Student: This site on a YugN-like family protein mixes charged side chains with leucines and aromatics, largely on strands. How can a nanobody satisfy the charges while covering the greasy parts?

The target is: MKFESYGFNQLTAELNRLDDVMNSHGLVRAEQWDYERVNYDRKFELQEGVFYLRVQGYSVEGDVGSHKAVIKLLVPLLGKHYYPHGLEYGEGEHFPASLIKQCEKTLAAVKAELDEFNGL

The starting nanobody is: EVQLQASGGGLVQAGGSLRLSCAASGRLAEGGYMAWFRQAPGKEREFVTAINLLTGRTSYTDSVKGRFTISRDNAKNTVYLEMNSLKPEDTAVYYCATEDEWLWGPPDSEKGYVYWGQGTQVTVSS

Here is the predicted structure of the unmutated complex.
């Protein structure tokens, strides 16, 4: 599922501040393979399965290897890990209501902290 | 679900040019790459080039730099590969591929590409 109403698709942040804010909310940056894109994942191991809240972004200024790279965020995603075939999500995928609420709280808090850094 | 249709292959003399197209249907990953890979007879499939669908950033394997140009038309969900100064070594089946939001990898690695086209044959005669 996508979290389109949380204002992430308009956000930019400097990479080192983005890393700090994301880590404080359990969103861990994936291993870096290119100089352009970032992934932040929070894993949820529930009785219903393994889920990831993912926040993606891309550099609009500088390289991701630089702490001063400016990252523009994409719409956050919630997906279910379907072993061994990888991650699946979609309009028909069922997510626990408590998980959705926890993700919404996490995203609202991240948005508020990033807005504060940006003087909003 | 994404479906890819590669086209534009054919027979061409060495030094000639071809333009390949890869048309996508369905929902493409925002910020994902679309790439061309090729497989010559008896060889492993290899990376050729990729373009980021959002940023337009490109990557090329060394053997095609300066000869091949990847471009995109976001309105048509299509990428193009313009191949110039073709060599017999460029003879291969050319496959287009694209990422989804959950398997971002290095642009030159097959592991990140979930959706693949059927391929189009390019034959360069000497």
């Amino acid at each position: 599922m996508k979290f389109e109403s949380y204002g992430f698709n308009q956000l930019t942040a400097e990479l080192n501040r983005l890393d700090d804010v994301m880590n404080s909310h359990g969103l861990v940056r994936a291993e870096q393979w290119d100089y352009e894109r970032v992934n932040y994942d929070r894993k949820f191991e529930l009785q219903e399965g393994v889920f990831y809240l993912r926040v993606q972004g891309y550099s609009v200024e500088g390289d991701v290897g630089s702490h001063k790279a400016v990252i523009k965020l994409l719409v956050p995603l919630l997906g279910k890990h379907y072993y061994p075939h990888g991650l699946e999500y979609g309009e028909g995928e069922h997510f626990p209501a408590s998980l959705i609420k926890q993700c919404e709280k996490t995203l609202a808090a991240v948005k508020a902290e990033l807005d504060e850094f940006n003087g909003l | 679900e994404v479906q890819l249709q590669a086209s534009g292959g054919g027979l061409v003399q060495a030094g000639g040019s071809l333009r390949l197209s890869c048309a996508a249907s369905g929902r493409l990953a925002e910020g994902g790459y679309m790439a061309w890979f090729r497989q010559a007879p008896g060889k492993e499939r290899e990376f050729v080039t990729a373009i980021n669908l959002l940023t337009g950033r490109t990557s090329y394997t060394d053997s095609v730099k300066g000869r091949f140009t990847i471009s995109r038309d976001n309105a048509k969900n299509t990428v193009y590969l313009e191949m110039n100064s073709l060599k017999p070594e460029d003879t291969a089946v050319y496959y287009c591929a694209t990422e989804d939001e959950w398997l971002w990898g290095p642009p030159d690695s097959e592991k990140g590409y979930v959706y693949w086209g059927q391929g189009t044959q390019v034959t360069v005669s000497s």

Tutor: It has to balance polar pairing against packing. Every structure and binding verdict here comes from computation, not experiment. Numbering runs sequentially along each chain, without an antibody scheme. Mutations are always in the binder, and the parent is the best design so far.

Student: Do Leu54 to Ile in CDR2, with Trp104 to Tyr and Gly105 to Thr in CDR3, improve recognition?

Tutor: No, predicted recognition is unaffected, so the parent stays. Ile54 still rests on target Tyr58, and Thr105 keeps the backbone hydrogen bond to target Arg37. Tyr104 covers much the same surface as tryptophan, trading packing on target Asn39 for a backbone hydrogen bond.

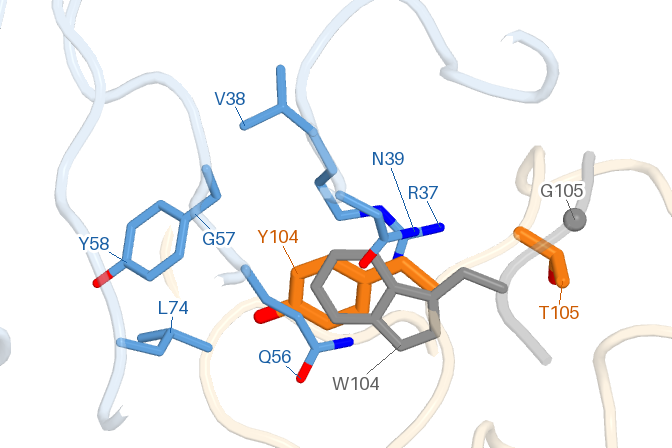
Trp104 to Tyr and Gly105 to Thr near target Arg37, Asn39 and Gln56, with old side chains gray, new ones orange and target residues blue. Dashes in these pictures mark polar contacts in a single prediction; the text goes by what most predictions agree on, which may be fewer bonds.

Student: With Arg27 to Leu in CDR1 and Asn52 to His in CDR2, does it bind more tightly?

Tutor: No, predicted binding is weaker. Arg27 sits near the like-charged target Lys2, while Asn52 hydrogen-bonds to target Glu36. The variant has no reliable pose, so neither mutation can be singled out.

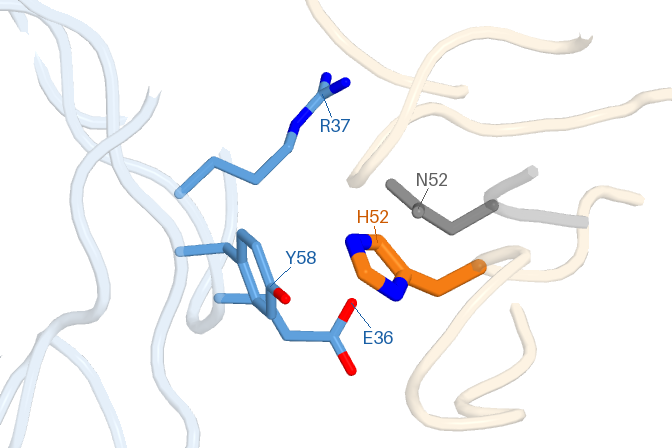
Asn52 to His near target Glu36, Arg37 and Tyr58.

Student: Do Gly31 to Ala in CDR1 and Glu101 to Pro in CDR3 make a poorer binder?

Tutor: No, a better one is predicted, and it becomes the parent. Ala31 keeps the backbone bond to target Arg37. Pro101 packs on target Tyr89 but gives up glutamate's hydrogen bonds, and binder Asn52 loses its bond to target Glu36. Those losses don't explain a gain; perhaps the new residues stiffen their loops.

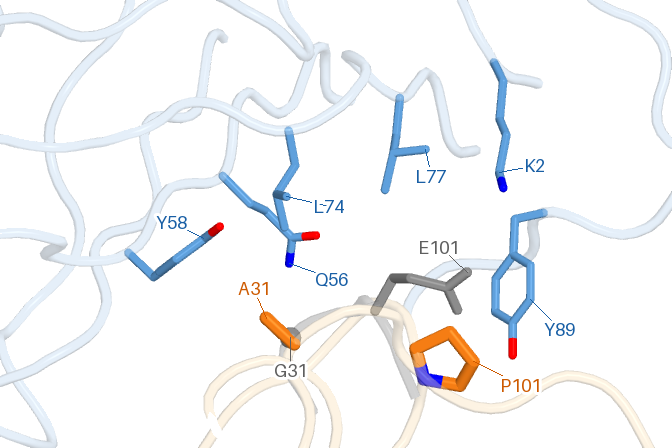
Glu101 to Pro and Gly31 to Ala, with target Gln56, Leu74, Leu77 and Tyr89.

Student: What would you anticipate from Ala31 to Val and Gly105 to Arg?

Tutor: A predicted decline. Both positions lose their backbone bonds to target Arg37. Val31 leans on target Tyr58 instead, and Arg105 only grazes target Trp33 and Arg37.

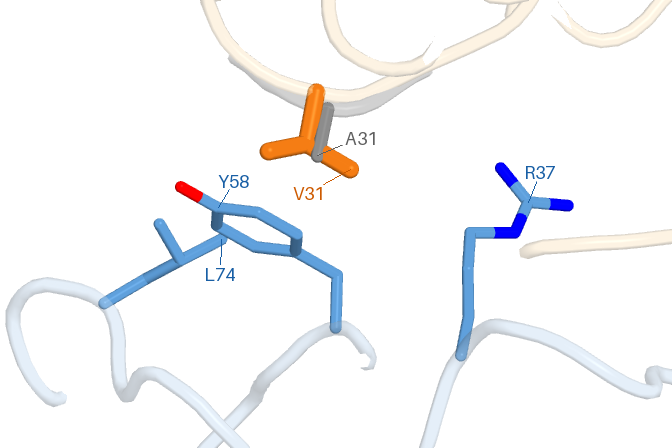
Ala31 to Val near target Arg37, Tyr58 and Leu74.

Student: Would Tyr33 to Leu in CDR1 and Asn52 to Gln strengthen the grip?

Tutor: No, the predicted grip weakens, and the pose is uncertain. Tyr33 hydrogen-bonds to target Glu36 and packs on Arg37, and leucine has no hydroxyl for that bond. Asn52 makes little contact in the parent, but its replacement could also matter.

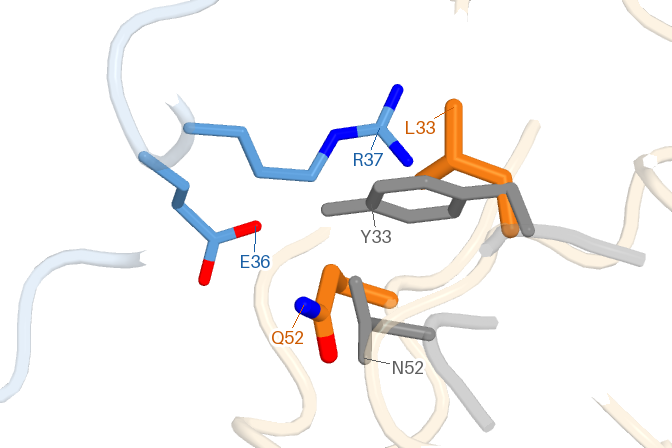
Tyr33 to Leu and Asn52 to Gln beside target Glu36 and Arg37.

Student: Do Trp102 to His and Pro106 to Tyr, both in CDR3, improve recognition?

Tutor: No, predicted recognition worsens, with no trustworthy pose. Trp102 spreads across target Arg54, Leu77, Leu78, Gly79, Leu87 and Tyr89, while Pro106 rests on target Trp33. The smaller, more polar histidine probably covers that largely greasy patch poorly.

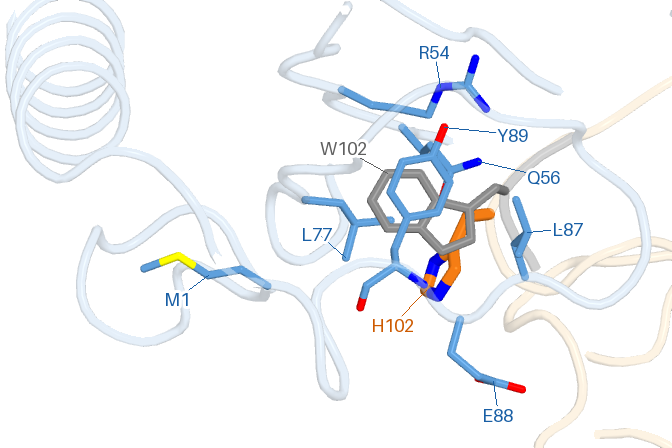
Trp102 to His near target Arg54, Leu77, Leu87 and Tyr89.

Student: With Ala31 to Leu and Tyr33 to Leu, is binding tighter?

Tutor: No, it is predicted to be weaker. Leu31 loses the backbone bond to target Arg37. Leu33 still packs on that arginine but cannot bond to target Glu36, although binder Thr55 gains packing there. Together with the valine result, this suggests position 31 prefers a small residue.

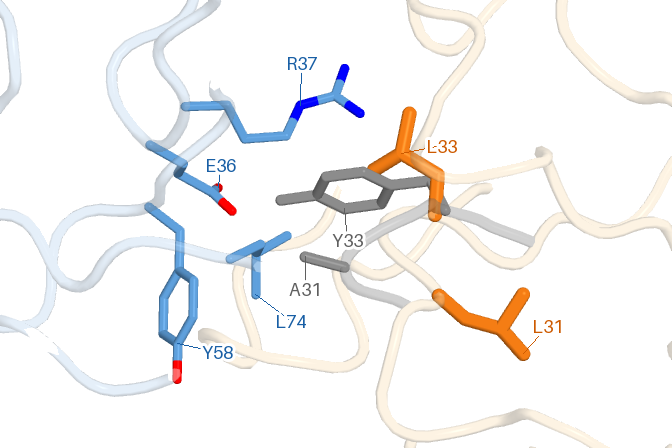
Tyr33 to Leu and Ala31 to Leu, with target Glu36, Arg37, Tyr58 and Leu74.

Student: Do Asn52 to His, Thr55 to Leu and Arg57 to Ala, all in CDR2, make a poorer binder?

Tutor: Yes, a far poorer one is predicted, and it cannot be placed confidently. In the parent, Thr55 hydrogen-bonds to target Glu36 and Arg57 forms a salt bridge with it. Removing both probably leaves that carboxylate short of partners.

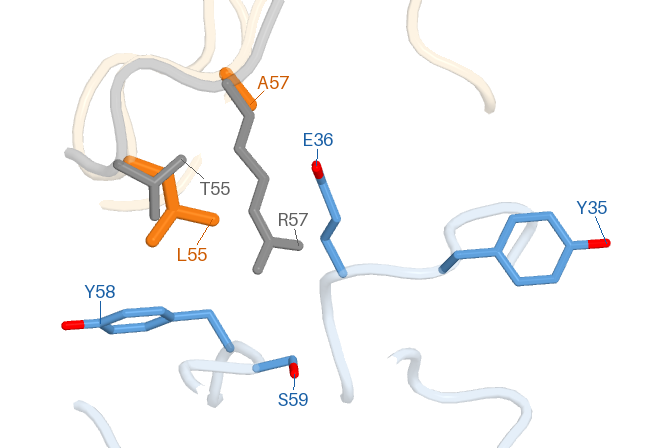
Thr55 to Leu and Arg57 to Ala near target Glu36 and Tyr58.

Student: What would you expect from Asp100 to Ser in CDR3, with Gly105 to Arg?

Tutor: A predicted improvement, giving a new parent. Asp100 only brushes target Tyr89, and serine makes no lasting contact. Arg105 keeps the backbone bond to target Arg37, while binder Pro101 gains a backbone bond to target Arg54 and packing on Leu77. So the earlier decline with Arg105 may reflect its companion, Val31.

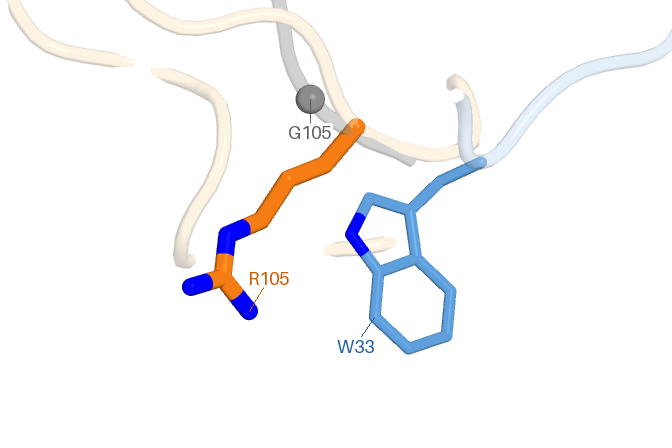
Gly105 to Arg beside target Trp33.

Student: Would Leu103 to Lys and Tyr115 to Met, both in CDR3, strengthen the grip?

Tutor: No, predicted binding stays roughly level, and the parent remains. Either residue at 103 just skims target Arg54, and neither residue at 115 holds a contact, so the interface has little to notice.

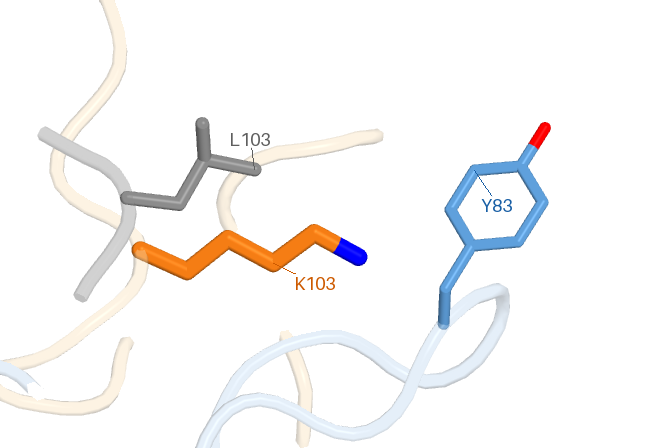
Leu103 to Lys near target Tyr83.

Student: Do Leu28 to Gly in CDR1 and Pro101 to Glu improve recognition?

Tutor: No, predicted recognition worsens. Position 28 makes no stable contact either way. Glu101 gains a salt bridge to target Lys2 and a hydrogen bond to Tyr89, but loses the backbone bond to Arg54. Binder Ala31 and Arg105 also release target Arg37, and binder Glu30 leaves target Leu74. An attractive charge pair may not repay losses elsewhere.

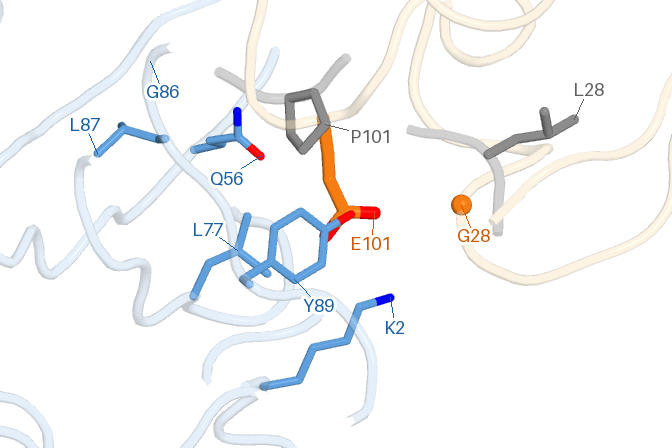
Pro101 to Glu and Leu28 to Gly, with target Lys2, Gln56, Leu77 and Tyr89.

Student: With Arg27 to Asp, Leu103 to Val and Pro106 to Gly, does it bind more tightly?

Tutor: Yes, tighter binding is predicted, and this becomes the parent. Asp27 turns the like-charge encounter with target Lys2 into a salt bridge. That is the likeliest benefit, though it isn't isolated. Val103 stays marginal, Gly106 loosens the packing on target Trp33, and binder Arg105 loses its backbone bond to target Arg37.

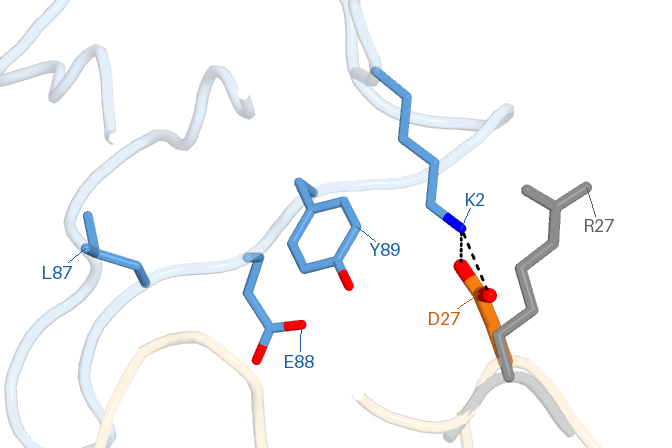
Arg27 to Asp near target Lys2 and Tyr89.

Student: Do Thr55 to Met and Trp102 to Tyr make a poorer binder?

Tutor: Yes, far poorer by prediction. Met55 keeps target Tyr58 and adds packing on Arg37. Tyr102 retains the backbone bond to target Arg54, but its packing shrinks to Leu77 and Tyr89, and binder Pro101 loses contacts too. As with histidine, a single ring seems too small here.

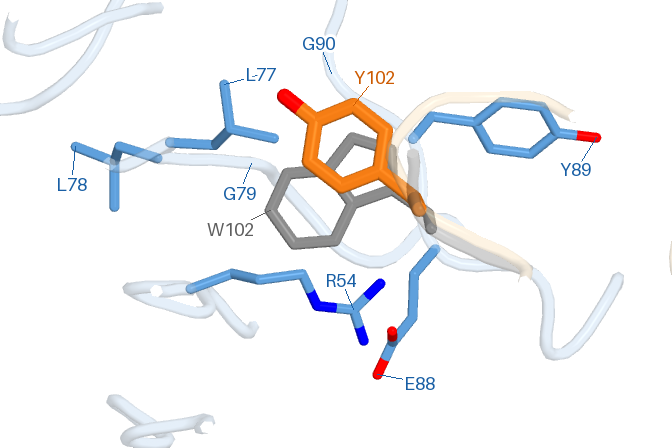
Trp102 to Tyr near target Arg54, Leu77, Leu78, Gly79 and Tyr89.

Student: What would you anticipate from Glu30 to Met in CDR1 and Arg105 to His?

Tutor: A large predicted decline. Glu30 packs on target Leu74 and Arg105 on target Trp33, and neither replacement keeps a steady contact. A greasier side chain evidently doesn't guarantee packing against leucine, though the blame can't be divided.

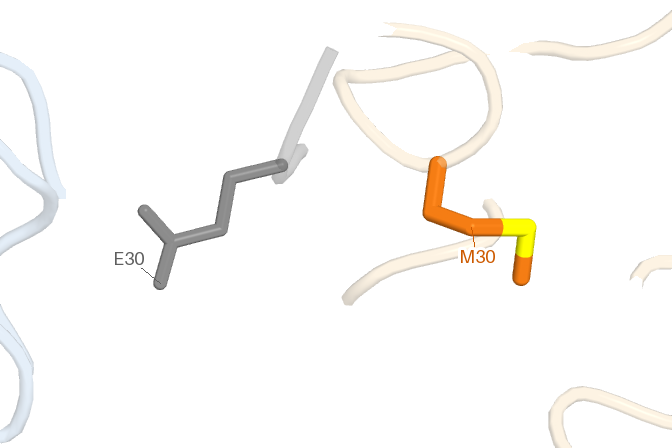
Glu30 to Met, with the old binder laid onto the new pose and no target residue near enough to draw.

Student: Would Gly32 to Pro in CDR1 and Glu99 to Phe in CDR3 strengthen the grip?

Tutor: No, the predicted grip is far weaker, with no dependable pose. Phenylalanine cannot replace Glu99's salt bridge to target Arg37. Gly32 only grazes that arginine, but proline may force an unsuitable backbone shape.

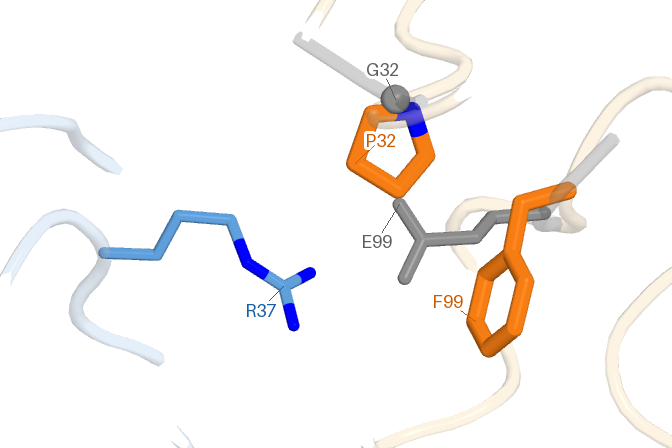
Gly32 to Pro and Glu99 to Phe beside target Arg37.

Student: Do Asn52 to Tyr and Trp104 to Ser improve recognition?

Tutor: No, predicted recognition worsens. Tyr52 adds packing on target Glu36, Arg37 and Tyr58. Ser104 hydrogen-bonds to target Trp33 and Arg37 but gives up tryptophan's packing on Arg37, Asn39 and Gln56. Binder Leu54 picks up target Leu74, while Glu30 loses it and Asp27 loses its salt bridge. Since tyrosine is tolerated at 104, an aromatic ring probably matters there.

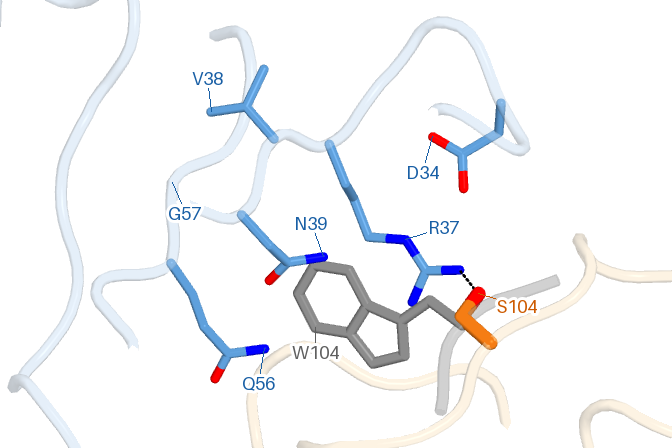
Trp104 to Ser near target Arg37, Asn39 and Gln56.

Student: Which design is best overall?

Tutor: The parent carrying Asp27, Ala31, Ser100, Pro101, Val103, Arg105 and Gly106. It is predicted to bind far better than the start, with a confidently modelled interface.

Its sequence is: EVQLQASGGGLVQAGGSLRLSCAASGDLAEAGYMAWFRQAPGKEREFVTAINLLTGRTSYTDSVKGRFTISRDNAKNTVYLEMNSLKPEDTAVYYCATESPWVWRGPDSEKGYVYWGQGTQVTVSS

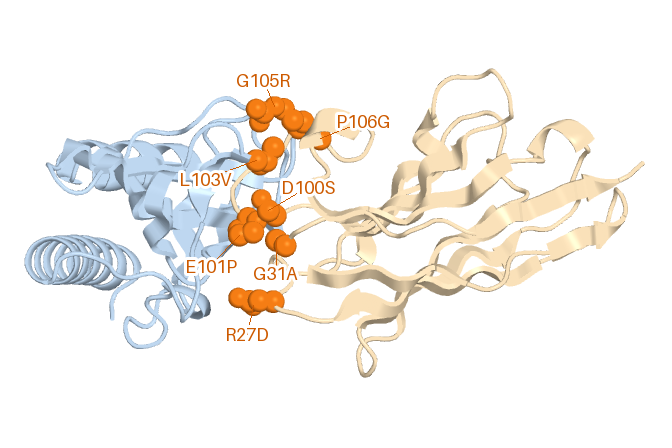
The final complex, with the target pale blue, the binder pale orange and side chains differing from the start as orange spheres.

Student: So what does this target want from a binder?

Tutor: The predictions favor tryptophan at binder position 102, covering the patch around target Leu77 and Leu87. They also favor proline at 101 and an aromatic at 104, over target Arg37 and Gln56. Charges are best matched: Asp27 to target Lys2, Glu99 to target Arg37, and polar binder residues such as Tyr33 and Arg57 around target Glu36. Binder Glu30, Leu54, Thr55 and Arg105 supply the surrounding packing, while 103 and 115 look permissive.

Because the mutations come in groups, each preference is an inference. Still, the predictions argue against bulk at 31, smaller rings at 102, larger replacements for Asn52, and hydrophobic substitutions that strip target Glu36 or Arg37 of polar partners.